The target was a peptidase M24 domain-containing protein from Pseudomonadota.

Target sequence: MRSRLIQNNEIVAFDTDLVGSYGFCVDISRTWWVGDKAPRPDMVEAMKHGHEHIMTNMSLLAPGVSFNDLVHKGHHLSEKYQRLKYGCKMHGVGLCDEWPLIAYPDQQVLGAFDYELEPGMVLCVEALVSPDNGDFSIKLEDQVLITEEGYENLTSYPFDERLMGYQT

Starting minibinder sequence: HNYMREFKGLGRPMTMEELVDFMAERFGPDDPDVQELRRLFKRMLQRRDFSLDRIEEFMDIVMRILQNN

The predicted pose of the binder on its target:
């Protein structure tokens, strides 16, 4: 019988992964620390950065905000996380696609359709935070409803406390 | 023999199925919480129920496994 081994301490990133399955209406990502040692300081830094990234960008959401505003405003990833960042910072959640796609400024397609957020739209607000060397990655993603007054975070699920640098 | 692993380079995030498999390999396929995770995921597939409530239930079990080990 194979005994269970704590072989190392590691980051486990999870994305609900809707690729090719059903066209799910839900897209959530969390990253956890596995092991009994504390995470390295650079991992905690990246986790805090990704958390700040998604929370700051989420705070921009309200009816009347344009897609172009969302591309150019909000939290900007530090230079050391730019090389491996994801292909968007937000995207829509629907049965058949990820429209709208809110790219990073350097990834925006010229002439892309611009529109203003309306109540009832649902967006995923996400980050993939990885240092230049690709040593690890932090993937975080919350699903957010646009309301008459602003937004509501539909996920409201806790973030790993050890990666956030909270007391063990 | 104990295996010590450094953190790996960049990999894509795990899917639900990959995470279930990872939890079973890391914490034991016979662990009661791992079995509960497998059963929940199978029910979600069978019923095509990937609602926020079910996904949060899935993550609750993952966190319980991590907290108990």

Every structure here was modelled, so each effect on binding is a prediction and not a measurement.

## Step 1: Positions 7 and 58

We begin with two edits to the binder, F to W at position 7 and F to I at position 58. The modelled interaction got much weaker. F7, in a loop, had made no steady contact, while F58 in helix 3 had rested against target F14. The variant could not be placed reliably on the target, so we cannot trace its contacts or blame either edit alone. The starting design remained the running best.

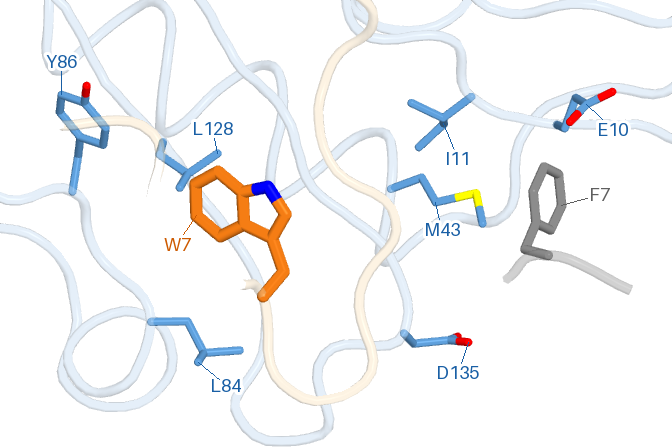
F to W at position 7, overlaid on the earlier pose, with the old side chain gray, the new one orange and target residues including L84, Y86 and L128 blue. The close-ups each come from a single predicted structure, whose polar contacts are dashed; the text follows the consensus of the predictions, so the two can differ.

## Step 2: Positions 2 and 52

N to I at position 2, with L to R at position 52, was predicted to be neutral. Loop position 2 had no lasting contact either way. In helix 3, L52 had lain against target V26, I28 and L154. Arginine kept only L154, adding a hydrogen bond to its backbone, and the pose shifted to bring binder H1 against target D17 and E98. Gains may have balanced losses, and neither edit was kept.

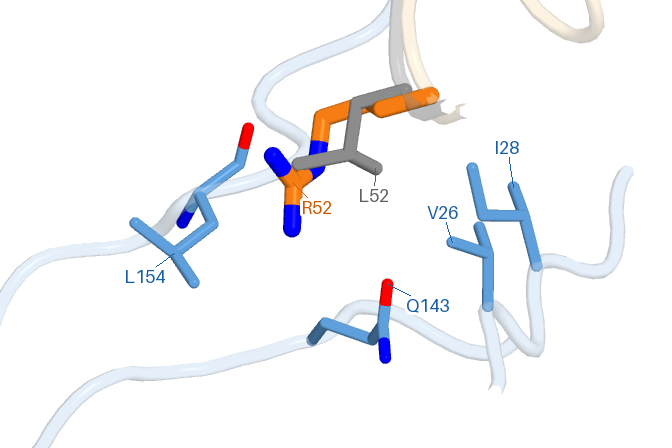
L to R at position 52, beside target V26, I28 and L154.

## Step 3: Position 66

With L to K at position 66, the modelled interaction got weaker. This helix 3 leucine had covered target W32 and V34. Lysine held on to W32 and formed a salt bridge with target D160, but left V34. The binder also shifted, and its R26 traded links to target N8 and E10 for a hydrogen bond to the V34 backbone. The new charge pair apparently could not repay those losses, so leucine stayed.

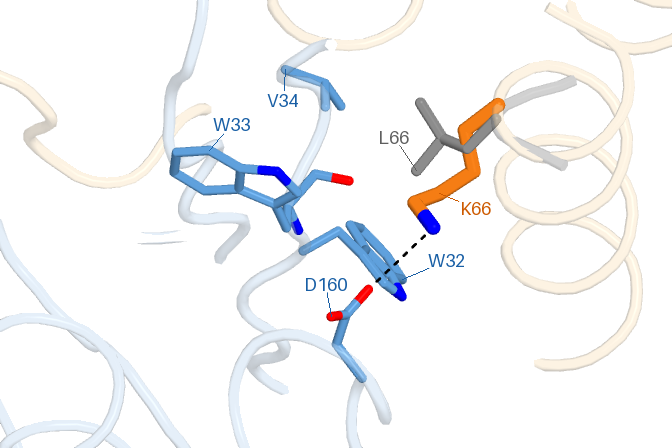
L to K at position 66, with target W32, V34 and D160.

## Step 4: Position 14

M to P at position 14 was predicted to be strongly deleterious and was dropped. Consider the main chain here. Besides touching target V12, this loop methionine had made backbone-to-backbone hydrogen bonds with target A13 and D15. Proline has no amide hydrogen to donate and restricts backbone shape, so it plausibly broke that pairing, although the variant gave no trustworthy pose to inspect.

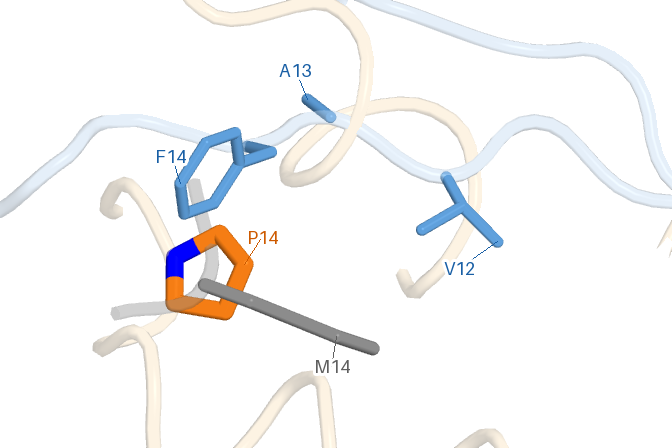
M to P at position 14, overlaid on the earlier pose near target V12, A13 and F14.

## Step 5: Position 14 again

M to L at position 14 made the modelled interaction stronger and gave a new running best. Leucine preserved both the backbone pairing and the contact with target V12. The differences lay elsewhere: as the pose shifted, binder Y3 met target Y86, and binder E6 touched target L84 and formed a salt bridge with R83. Some contacts went, including the bridge from binder R26 to target E10. The benefit may therefore have come indirectly, through better seating of the binder's N-terminal loop.

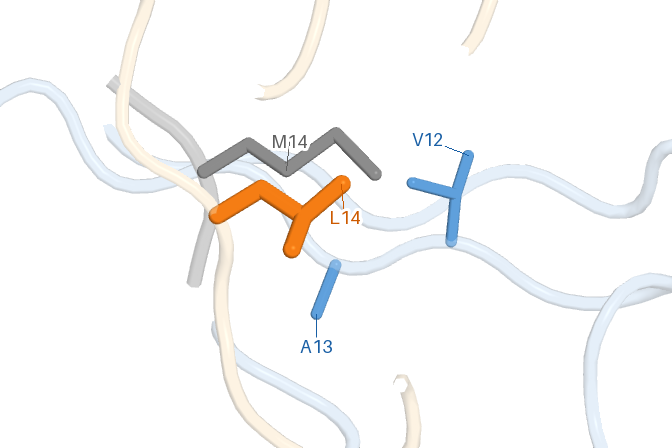
M to L at position 14, next to target V12 and A13.

## Step 6: Positions 10 and 66

Next came L to G at position 10 and L to I at position 66, a pair predicted to be beneficial. In the loop, L10 had leaned on target I6, whereas glycine made a backbone hydrogen bond with target N8, perhaps helped by its flexibility. Isoleucine maintained the hydrophobic contact with target W32 and V34. We cannot divide the credit, and both edits were carried forward.

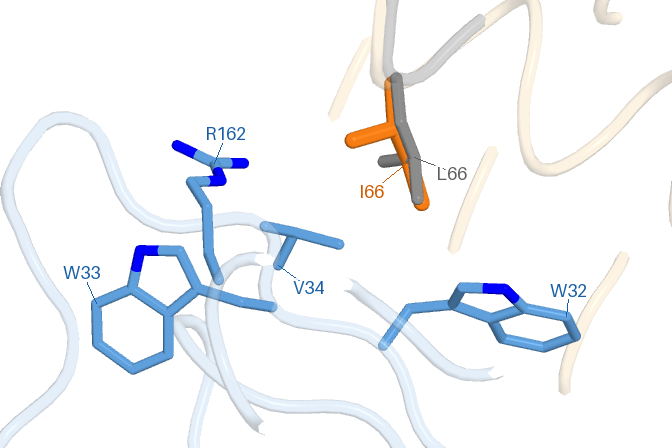
L to I at position 66, with target W32, V34 and R162.

## Step 7: Positions 15 and 56

T to N at position 15 and E to L at position 56 left the modelled interaction essentially unchanged. The loop threonine had only grazed target F14 and D15, and asparagine added an equally faint touch on D17. In helix 3, leucine lay against target Y157, just as glutamate had. The running best stayed as it was.

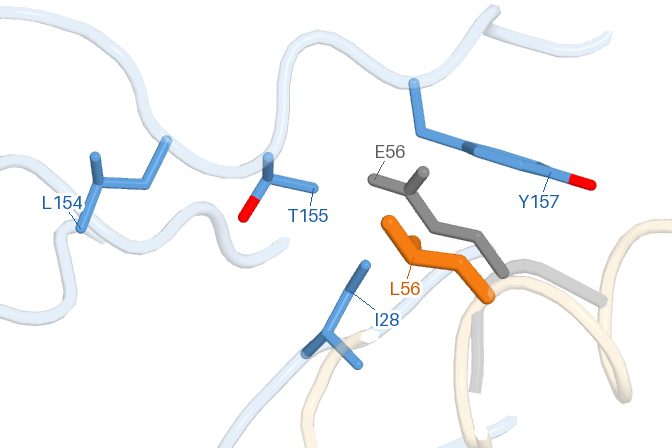
E to L at position 56, near target I28, L154 and Y157.

## Step 8: Positions 9, 15, 25 and 63

This step combined G to A at position 9, T to N at position 15, E to D at position 25 and M to V at position 63. The modelled interaction got stronger, and all four entered the running best. Positions 9 and 25 lost their glancing contacts, while N15 brushed target residues 14 to 17. In helix 3, valine retained target W32 but gave up methionine's reach to Y157 and P158.

Those local changes hardly explain a gain. Elsewhere, binder K8 met target D135, binder F22 moved from target L5 and V34 to E10, and binder R26 bonded to the target N8 backbone. That rearrangement may have helped, but no single edit can claim it.

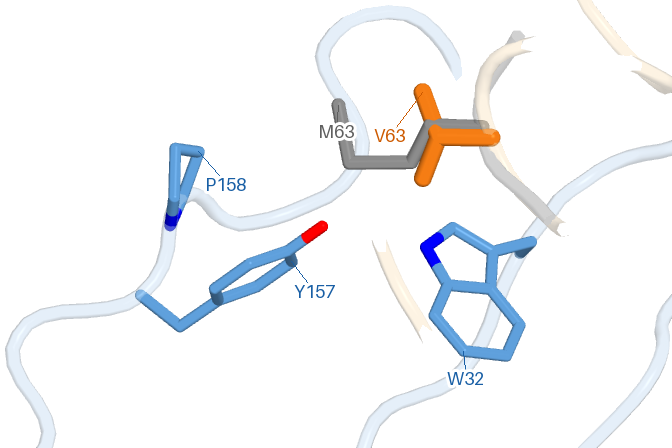
M to V at position 63, beside target W32, Y157 and P158.

## Step 9: Position 3

Y to F at position 3 was predicted to be neutral and was not retained. The loop tyrosine had hydrogen-bonded to target D15 and nestled against Y86 and L128. Phenylalanine, lacking the hydroxyl, lost that bond and sat against L84 and L128. This suggests that an aromatic ring was enough at this spot.

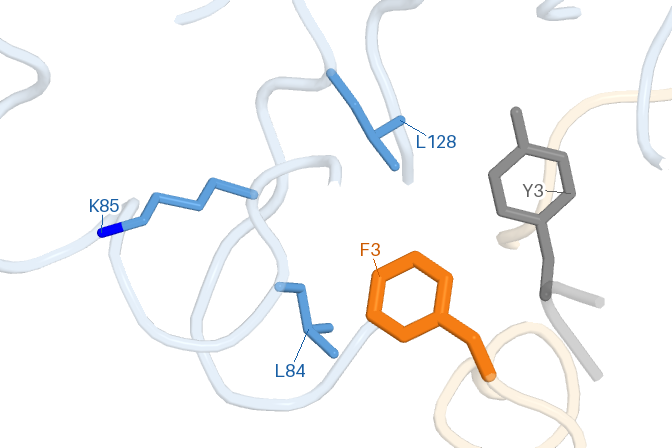
Y to F at position 3, with the old binder overlaid on the new pose near target L84, K85 and L128.

## Step 10: Positions 15 and 19

After N to R at position 15 and L to V at position 19, the modelled interaction got weaker. Arginine replaced light contacts with a salt bridge to target D17, and the smaller valine in helix 1 still reached target F14. However, binder F22 left target E10, and binder R26 lost both its bond to target N8 and its bridge to E10, which the running best had regained. As in step 3, a new salt bridge may have been outweighed by disruption elsewhere. Both edits were discarded.

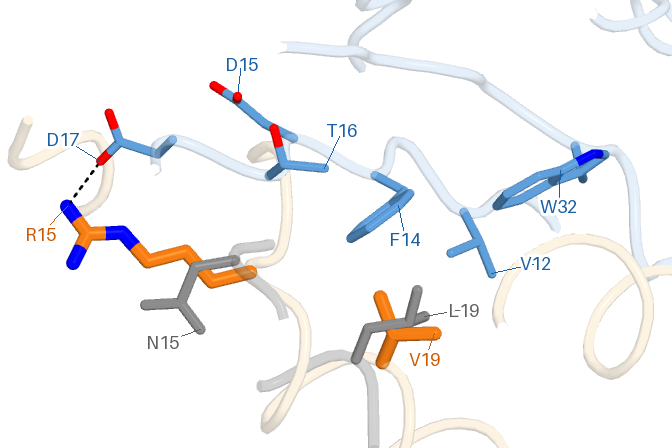
N to R at position 15 and L to V at position 19, with target F14, D15 and D17.

## Step 11: Positions 8, 12, 56 and 66

Now take K to E at position 8, R to L at position 12, E to G at position 56 and I to K at position 66. The set was predicted to be highly deleterious and was not kept. K8 had lain along target N133, G134 and D135, with a backbone bond to G134. Glutamate lost all of this, possibly repelled by D135. Position 12 stayed marginal, glycine only skimmed target Y157, and K66 bridged to target D160 while retaining W32 and V34. The pose shifted, and binder H1, E6 and F7 lost contacts too. A loosened N-terminal loop is a reasonable reading, though no edit was isolated.

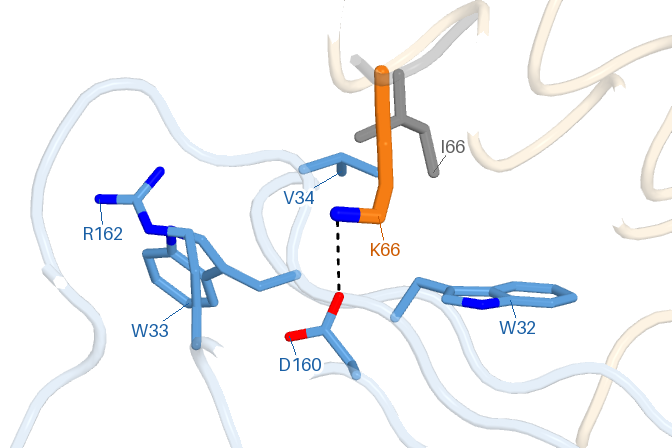
I to K at position 66, near target W32, V34 and D160.

## Step 12: Positions 26 and 60

R to P at position 26 and D to T at position 60 made the modelled interaction far weaker. Proline lost arginine's hydrogen bond to target N8 and its salt bridge with E10, and it may also have distorted helix 1. Threonine preserved the hydrogen bonding to target Y157 but not the packing, and neighbouring binder M59 lost its backbone bond to that tyrosine. Either site could have contributed, and neither edit went forward.

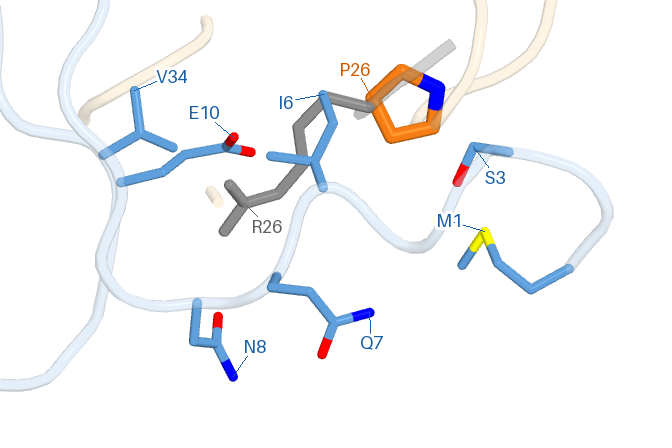
R to P at position 26, with target N8, E10 and V34.

## Step 13: Position 52

For L to V at position 52, the predicted effect was neutral. The shorter side chain still met target V26, while exchanging I28 and L154 for T155. This patch seemed not to require leucine's exact shape, but the running best kept L52.

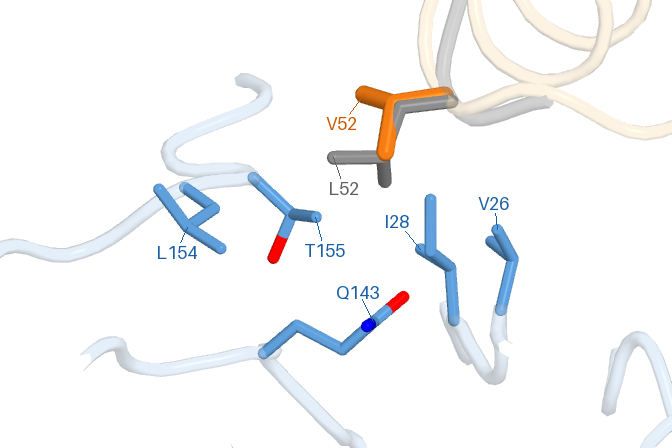
L to V at position 52, among target V26, I28, L154 and T155.

## Step 14: Positions 3, 26, 50 and 55

Here the edits were Y to F at position 3, R to K at position 26, F to V at position 50 and I to R at position 55. The modelled interaction got much weaker, and the set was rejected. F3 retained only target L128, lysine rested on target V34 in place of arginine's links to N8 and E10, and loop position 50 still touched target L18. In helix 3, I55 had sat against target T16 and I28. Arginine left I28, contacting and hydrogen-bonding to T16 and V26.

Because the position 3 edit had been neutral alone, suspicion falls on the others. Losing the E10 bridge and putting a charge into a largely hydrophobic patch were both plausible costs.

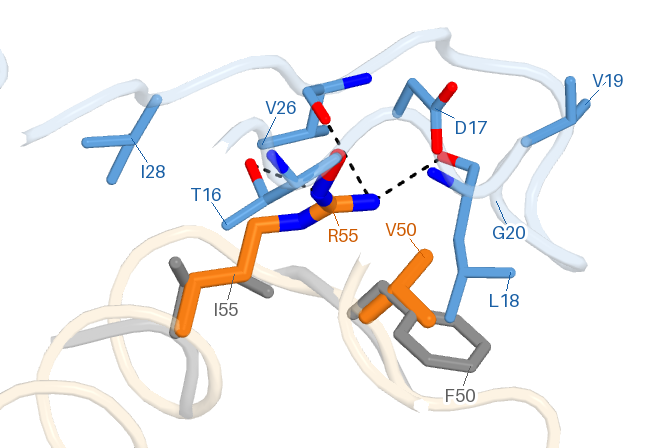
I to R at position 55 and F to V at position 50, with target T16, L18, V26 and I28.

## Step 15: Position 52 again

With L to Q at position 52, the modelled interaction held about steady, and leucine stayed. Glutamine surrendered the packing against target V26, I28 and L154 and hydrogen-bonded to the L154 backbone. Taken with the arginine and valine variants, this suggests a position tolerant of quite different chemistry.

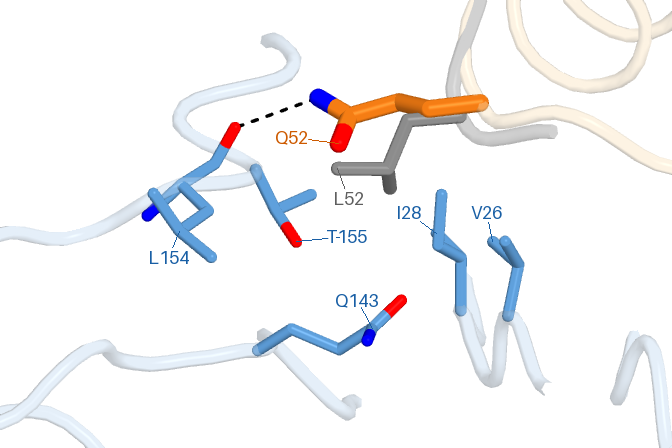
L to Q at position 52, near target V26, I28 and L154.

## Step 16: Position 22

F to Y at position 22 was predicted to be neutral. This helix 1 ring lay against target E10 and V12 in both versions, and tyrosine added a hydrogen bond to E10. Such a bond competes with water, which may explain the lack of benefit. The edit was not adopted.

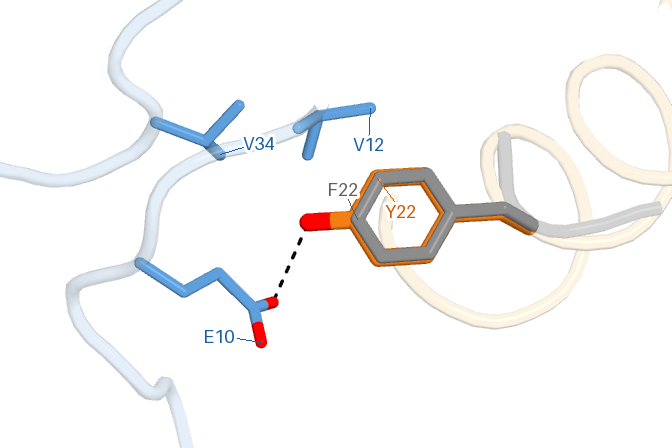
F to Y at position 22, beside target E10, V12 and V34.

## What this target wants from a binder

The overall best was the design from step 8, whose modelled interaction was far stronger than that of the start. It carried G to A at position 9, L to G at position 10, M to L at position 14, T to N at position 15, E to D at position 25, M to V at position 63 and L to I at position 66.

Final sequence: HNYMREFKAGGRPLNMEELVDFMADRFGPDDPDVQELRRLFKRMLQRRDFSLDRIEEFMDIVVRIIQNN

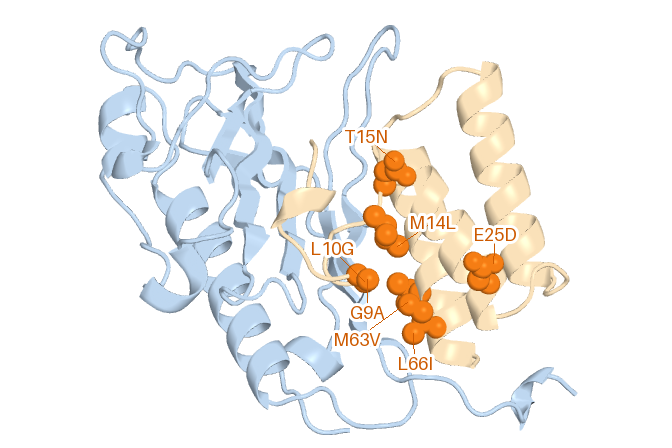
The whole final complex, with the target pale blue, the binder pale orange and side chains that differ from the start as orange spheres.

So what should we take away? First, the predictions favored a closely seated N-terminal loop. Binder K8, G11 and L14 paired their backbones with target G134, S137, and A13 and D15, respectively. Leucine was the best residue tried at position 14, either tyrosine or phenylalanine served at position 3, and binder E6 supplied an acidic partner for target R83.

Second, they favored a hydrophobic face on the helices. Binder M16, L19, F58 and M59 gathered around target F14, binder I55 met target I28, and binder M59, V62, V63 and I66 covered target W32. Polar links accompanied that face, from binder R26 to target N8 and E10, and from binder D60 to target Y157. Position 52 offered room for variation.

Finally, the predictions disfavored proline at position 14 and lysine at position 66. Replacing K8, R26, I55 or F58, or enlarging F7, also looked risky, although that evidence came only from combined edits. An added salt bridge or hydrogen bond was no guarantee of a predicted gain, and the favored designs kept the backbone pairing and the hydrophobic face together.